Q: What are the two sequences?

A: The target is thioredoxin from Chlamydomonadales: MPARPPGAQEIPQLDDQTFYQFLQNNGDKLCVVDYYSDWCGPCQMMNKELDKLVAAFPKRVMFAKMNVGNHPEFGTRQRIRALPTFRLYYKGACVDELTGARPVHLRQMLTHYSLMASIS

The starting design is a 63-residue minibinder: DDDPGSVVPKNPNYPRFLITLLRDAARRVEASGSLSAAEKRRRLARLLRATRRRLERYERANA

Predicted starting complex, target first:
Amino acid sequence: MPARPPGAQEIPQLDDQTFYQFLQNNGDKLCVVDYYSDWCGPCQMMNKELDKLVAAFPKRVMFAKMNVGNHPEFGTRQRIRALPTFRLYYKGACVDELTGARPVHLRQMLTHYSLMASIS
Amino acid sequence: DDDPGSVVPKNPNYPRFLITLLRDAARRVEASGSLSAAEKRRRLARLLRATRRRLERYERANA
Repeated sequence: MPARPPGAQEIPQLDDQTFYQFLQNNGDKLCVVDYYSDWCGPCQMMNKELDKLVAAFPKRVMFAKMNVGNHPEFGTRQRIRALPTFRLYYKGACVDELTGARPVHLRQMLTHYSLMASIS
Repeated sequence: DDDPGSVVPKNPNYPRFLITLLRDAARRVEASGSLSAAEKRRRLARLLRATRRRLERYERANA
């Protein structure tokens, strides 16, 4: 098991009952939700990249995961059509998304949106 | 220019994000117990100008 960095945010696993509460409770921050399934190889490859991102954005970004393989009706309601999908939320609204395992792009997006949110 | 708003994402929801930032920041300024009315007006004016510049930049980049 890879060791989690000290002080790093644990990445909560959301379900259909906790998803909207997570966004409501963290509306003052940029939220990133990783929509994934257990049978998605690129999703699994992103786990180490997500750990690095958690360490890089410890206070301005809240990370969460949503297993749409285990919650297929929720994935359909959210219109998740490719895995992984990373959606960025601010004040409960989706402000951008990235499909696929593209960690450089994801970091660039998080940098931009979190800086914009912090200077306001 | 060091303005992080100089980066212009192409996604169509970006103007809405900018307006959300403005409203959130303006609410915090209005709720401040430590700022004078004159200070609140100055900060709100700066927020409005910055938001206008970013929206204009978005429109030019996506025209």

Q: Where do they meet?

A: The site comprises the target's helix around T111 to I119, the terminal S120, and the strands and loop from Y90 to D96. The binder covers it mainly with its N-terminal loop and first helix. Every structure and binding effect described here is computed, not measured.

Q: What does Y14→M do in the binder's first helix?

A: It is predicted to be severely damaging. Y14 hydrogen-bonds to the target's H112 and rests against H112 and Y113. Methionine has neither ring nor hydroxyl, and the mutant has no reliable placement.

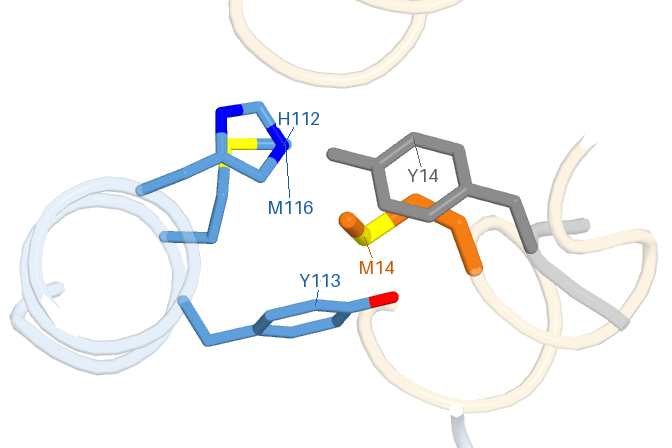
Y14→M near the target's H112, Y113 and M116, with the old side chain gray, the new one orange and target residues blue. The close-ups each come from a single predicted structure, whose polar contacts are dashed; some don't hold up in repeat predictions, and the text doesn't count them.

Q: What about G5→L in the loop, with N13→Y in the first helix?

A: The predicted effect is positive, and this becomes the baseline. Glycine only grazes the target's M116, whereas leucine lies against L115 and I119, plausibly covering hydrophobic surface. Position 13 remains marginal, near C94. The binder's P4 trades I119 for T111 and gains a backbone hydrogen bond to H112, while its R28 loses a bond to S120. Neither substitution can be credited alone.

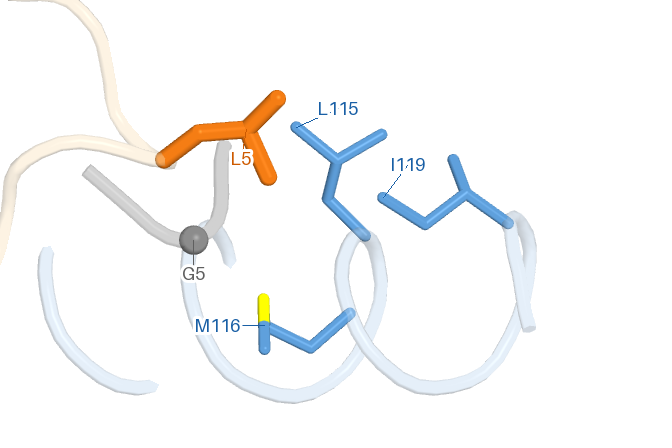
G5→L beside the target's L115, M116 and I119.

Q: And R54→S, in the second helix?

A: This is predicted to be damaging. Arginine leans on the target's M116, which serine hardly reaches, and the binder's V7 also loses contact with H112. Arginine's long reach probably helps.

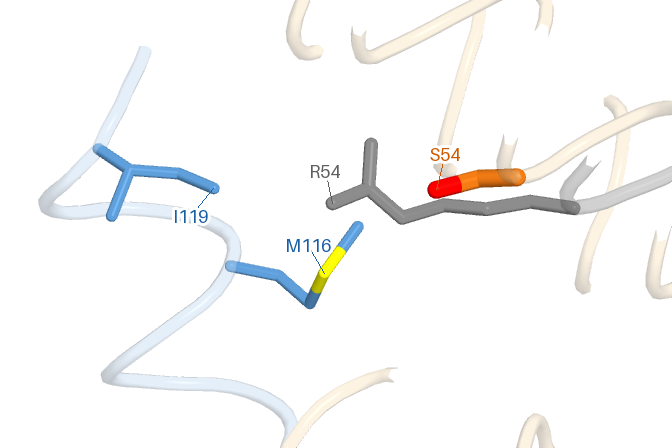
R54→S with the target's M116 and I119.

Q: How does P9→G fare with D24→F?

A: The pair has a negative predicted effect. The loop's P9 sits against the target's H112 and Y113, and D24 in the first helix forms a salt bridge with K91. The mutant's position is uncertain. Added flexibility or a nonpolar ring beside lysine could be responsible.

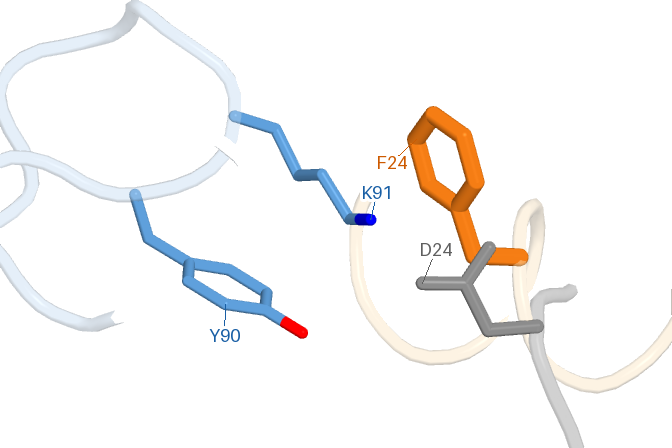
D24→F near the target's Y90 and K91.

Q: What happens with Y14→F?

A: The predicted effect is strongly negative. Phenylalanine keeps the ring that meets the target's H112 and Y113, yet no dependable complex emerges. Only the hydroxyl is missing, which suggests its hydrogen bond to H112 matters.

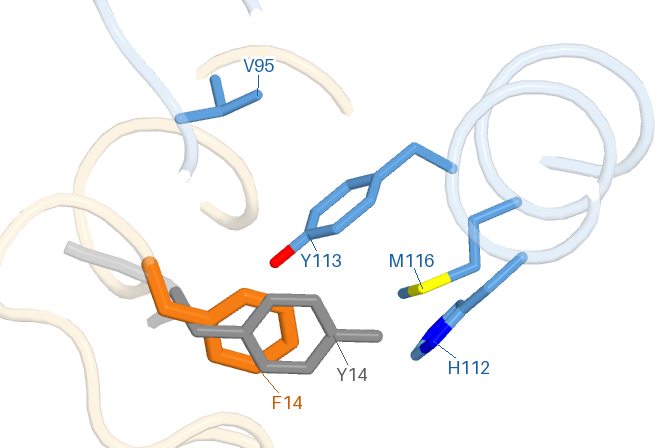
Y14→F among the target's V95, H112, Y113 and M116.

Q: What about R54→L?

A: It is predicted to be very damaging. Leucine might seem a natural partner for the target's M116, but the mutant cannot be placed with confidence. Arginine's single contact does not explain why leucine fares worse than serine.

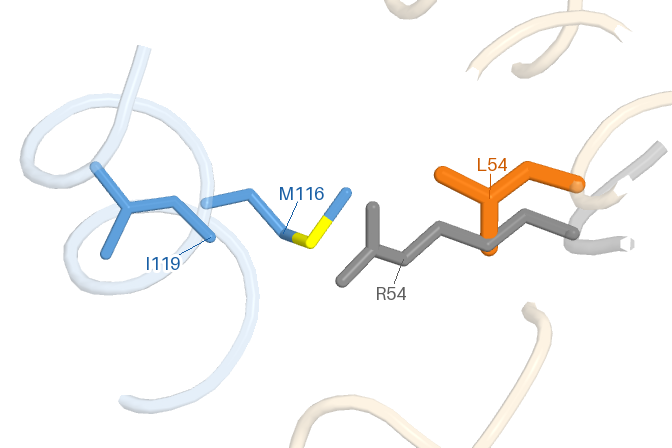
R54→L with the target's M116 and I119.

Q: And Y14→L together with F17→K?

A: Their predicted effect is heavily negative, with no trustworthy binding arrangement. Besides removing Y14's bond to the target's H112, this puts a charge where F17, in the first helix, nestles among Y90, V95, Y113 and M116. Either change might suffice.

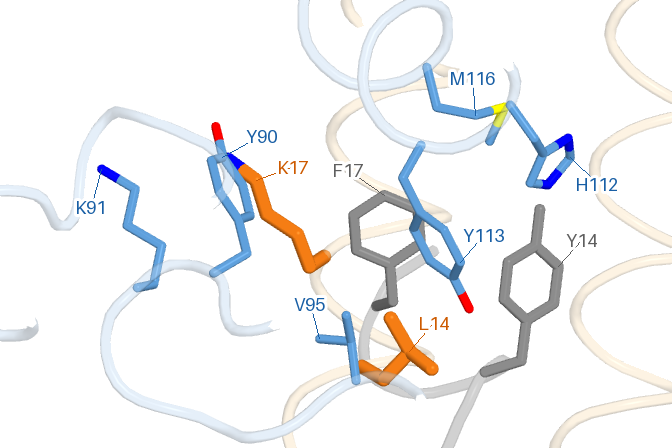
F17→K and Y14→L amid the target's Y90, K91, V95, H112, Y113 and M116.

Q: What does L21→F do, one helical turn further on?

A: This is predicted to be highly damaging. Leucine fits against the target's Y90, M116, A117 and S120, while the mutant has no clear placement. Phenylalanine is also hydrophobic, so shape probably matters here.

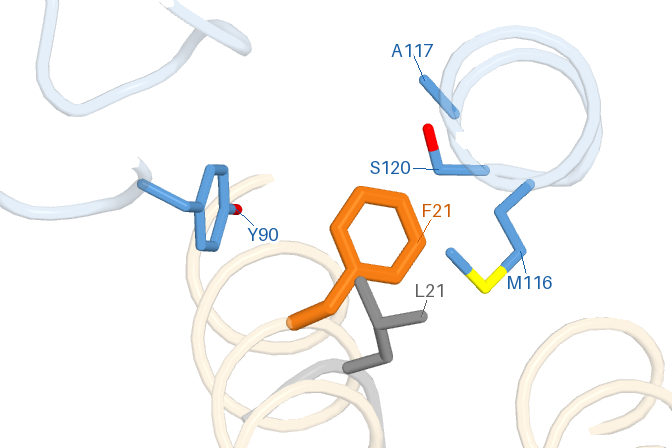
L21→F against the target's Y90, M116, A117 and S120.

Q: How about F17→T?

A: A large negative effect is predicted, and the complex becomes uncertain. Small, polar threonine presumably cannot fill the space phenylalanine occupies between the target's Y90, V95, Y113 and M116.

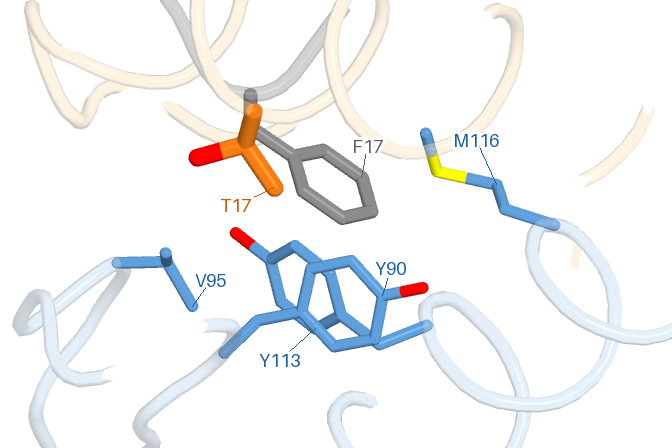
F17→T with the target's Y90, V95, Y113 and M116.

Q: And Y14→H with L21→A?

A: The combination is predicted to be severely damaging and gives no reliable complex. Histidine can hydrogen-bond but may not reach the target's H112 as tyrosine does, and alanine removes most of the side chain facing Y90 and M116. Their effects cannot be separated.

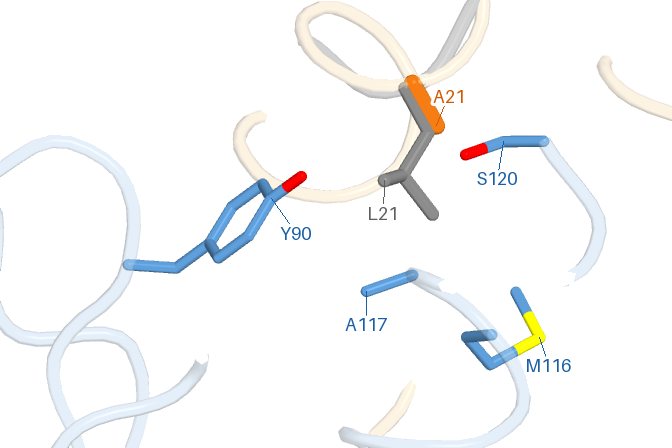
L21→A, laid onto the earlier design's pose, near the target's Y90, M116, A117 and S120.

Q: What does N11→K do in the loop?

A: Its predicted effect is sharply negative. Asparagine hydrogen-bonds to the target's D96, Y113 and V95 backbone. Lysine could in principle pair with D96, but the mutant has no settled position, perhaps because the side chain is too long.

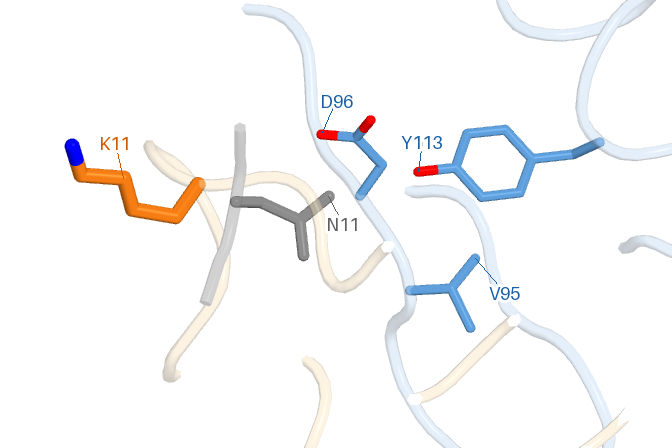
N11→K, overlaid on the earlier design's pose, with the target's V95, D96 and Y113.

Q: What about D24→Q?

A: It is predicted to be advantageous and joins the baseline. The salt bridge to the target's K91 gives way to hydrogen bonds with K91 and Y90, plus packing against Y90. The binder's Y13 also settles against C94. The longer, neutral amide seems to serve both neighbours well.

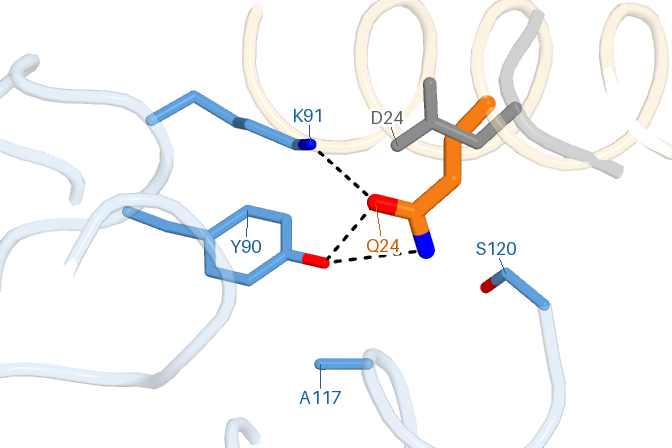
D24→Q with the target's Y90, K91, A117 and S120.

Q: And next door, A25→F?

A: The predicted effect is strongly negative. Alanine touches the target's S120. Phenylalanine keeps that contact and adds A117, but the binder's Q24 loses its hydrogen bond to K91. The extra bulk may disturb this end of the helix.

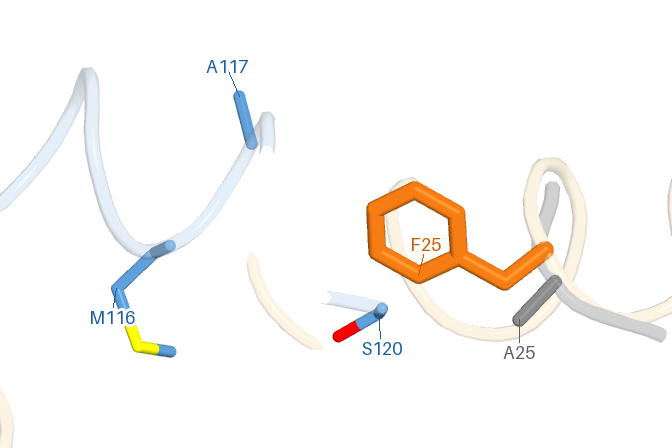
A25→F beside the target's M116, A117 and S120.

Q: How does P9→Y fare?

A: It is predicted to be very damaging, leaving the binder's placement unresolved. Proline lies compactly against the target's H112 and Y113 and restricts the backbone, so it may hold the loop in a shape tyrosine cannot.

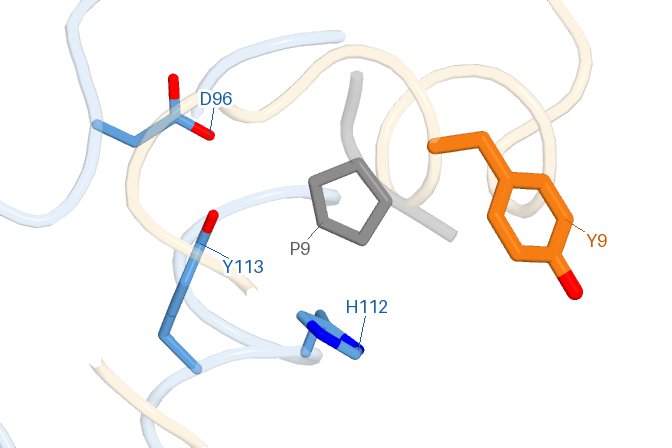
P9→Y, placed on the earlier design's pose, near the target's D96, H112 and Y113.

Q: What about P4→Y with F17→W?

A: Together they have a large negative predicted effect, and no convincing complex forms. P4 contacts the target's T111 and L115 and bonds to H112 through its backbone, while F17 occupies the hydrophobic centre. Either larger ring could spoil the fit.

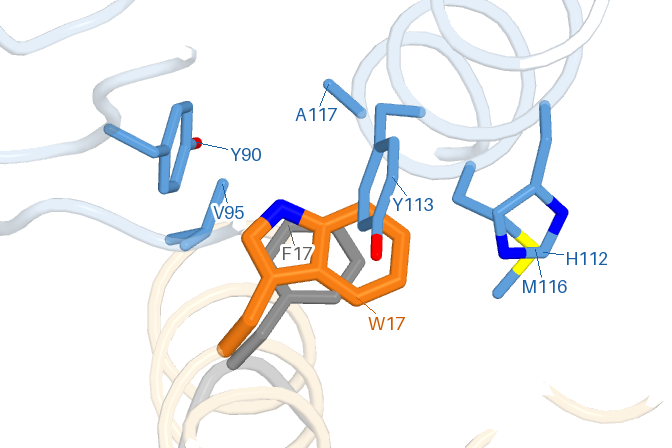
F17→W among the target's Y90, V95, H112, Y113, M116 and A117.

Q: And L18→M, in the first helix?

A: This is predicted to be highly damaging, with an uncertain placement. Leucine only brushes the target's M116, so interface contacts do not account for the result. It may support the binder's own fold.

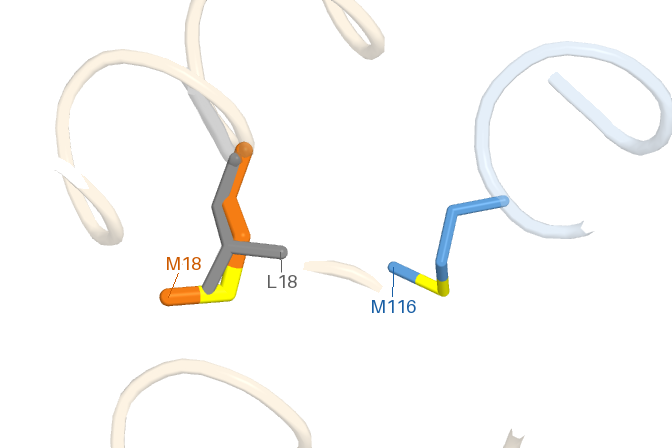
L18→M near the target's M116.

Q: What does P9→N do?

A: The predicted effect is again strongly negative. Asparagine is much smaller than tyrosine, yet no reliable arrangement appears. That points to proline's rigidity or its fit against the target's H112 and Y113, beyond size alone.

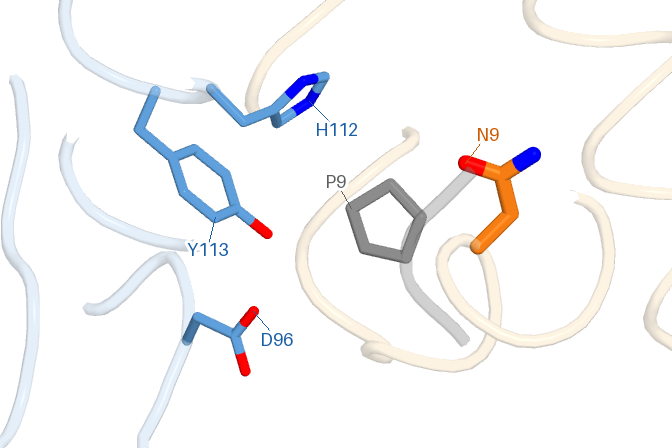
P9→N, laid onto the earlier design's pose, with the target's D96, H112 and Y113.

Q: How about N11→S?

A: Serine is predicted to be advantageous and enters the baseline. It keeps the hydrogen bond to the target's V95 backbone and the contact with D96, but gives up the bonds to D96 and Y113. Those losses do not explain a gain, though alongside the lysine result it suggests a short polar side chain fits best.

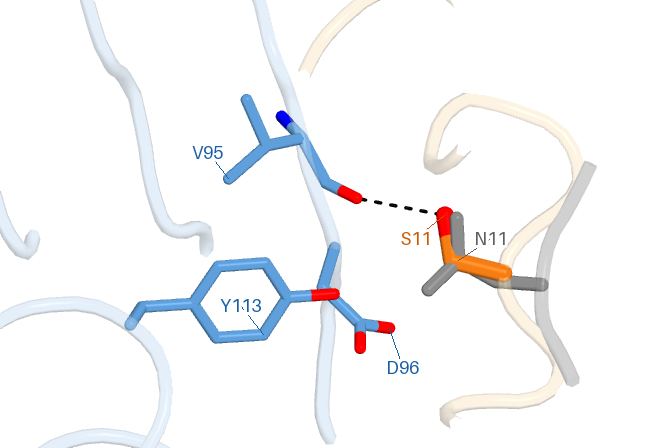
N11→S beside the target's V95, D96 and Y113.

Q: And L5→Y with Y14→L?

A: The pair is predicted to be severely damaging, with no dependable placement. It replaces the leucine lying on the target's L115 and I119 and removes Y14's bond to H112. Other Y14 substitutions are damaging alone, so this says little about tyrosine at position 5.

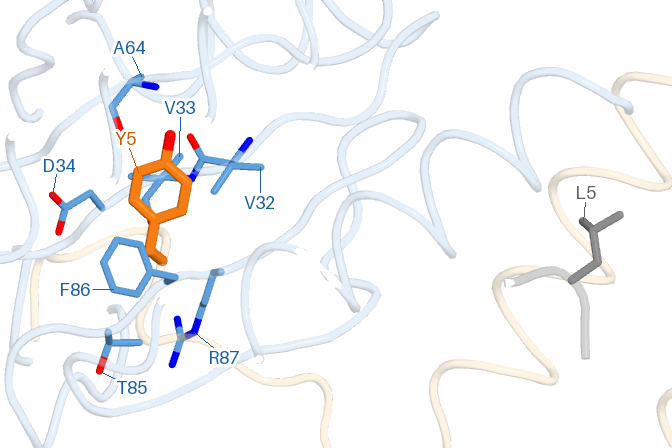
L5→Y, overlaid on the earlier design's pose, with the target's V32, V33, D34, A64, T85, F86 and R87.

Q: Which design comes out best overall?

A: The one carrying G5→L, N11→S, N13→Y and D24→Q, which is predicted to be far better than the start and has a confidently modelled interface: DDDPLSVVPKSPYYPRFLITLLRQAARRVEASGSLSAAEKRRRLARLLRATRRRLERYERANA

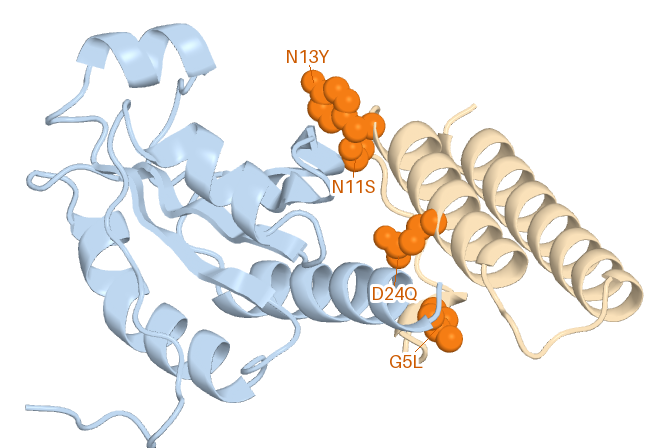
The final complex, with the target pale blue, the binder pale orange and side chains that differ from the start as orange spheres.

Q: What does this target want from a binder?

A: The predictions favor F17 and L21 on the hydrophobic patch around the target's Y90 and M116, and a tyrosine at 14 to hydrogen-bond with H112. In the binder's loop, they favor proline at 9 against H112 and Y113, and a small polar residue at 11 bonding to the V95 backbone. Glutamine at 24 suits Y90 and K91, and arginine at 54 reaches M116. Leucine at 5, on L115 and I119, and tyrosine at 13, by C94 and V95, are supported only as a pair.

They argue against losing Y14's hydroxyl, shrinking F17, adding bulk at 21 or 25, putting lysine at 11, or replacing P9, L18 or R54. Close fit appears to count for more than extra contacts.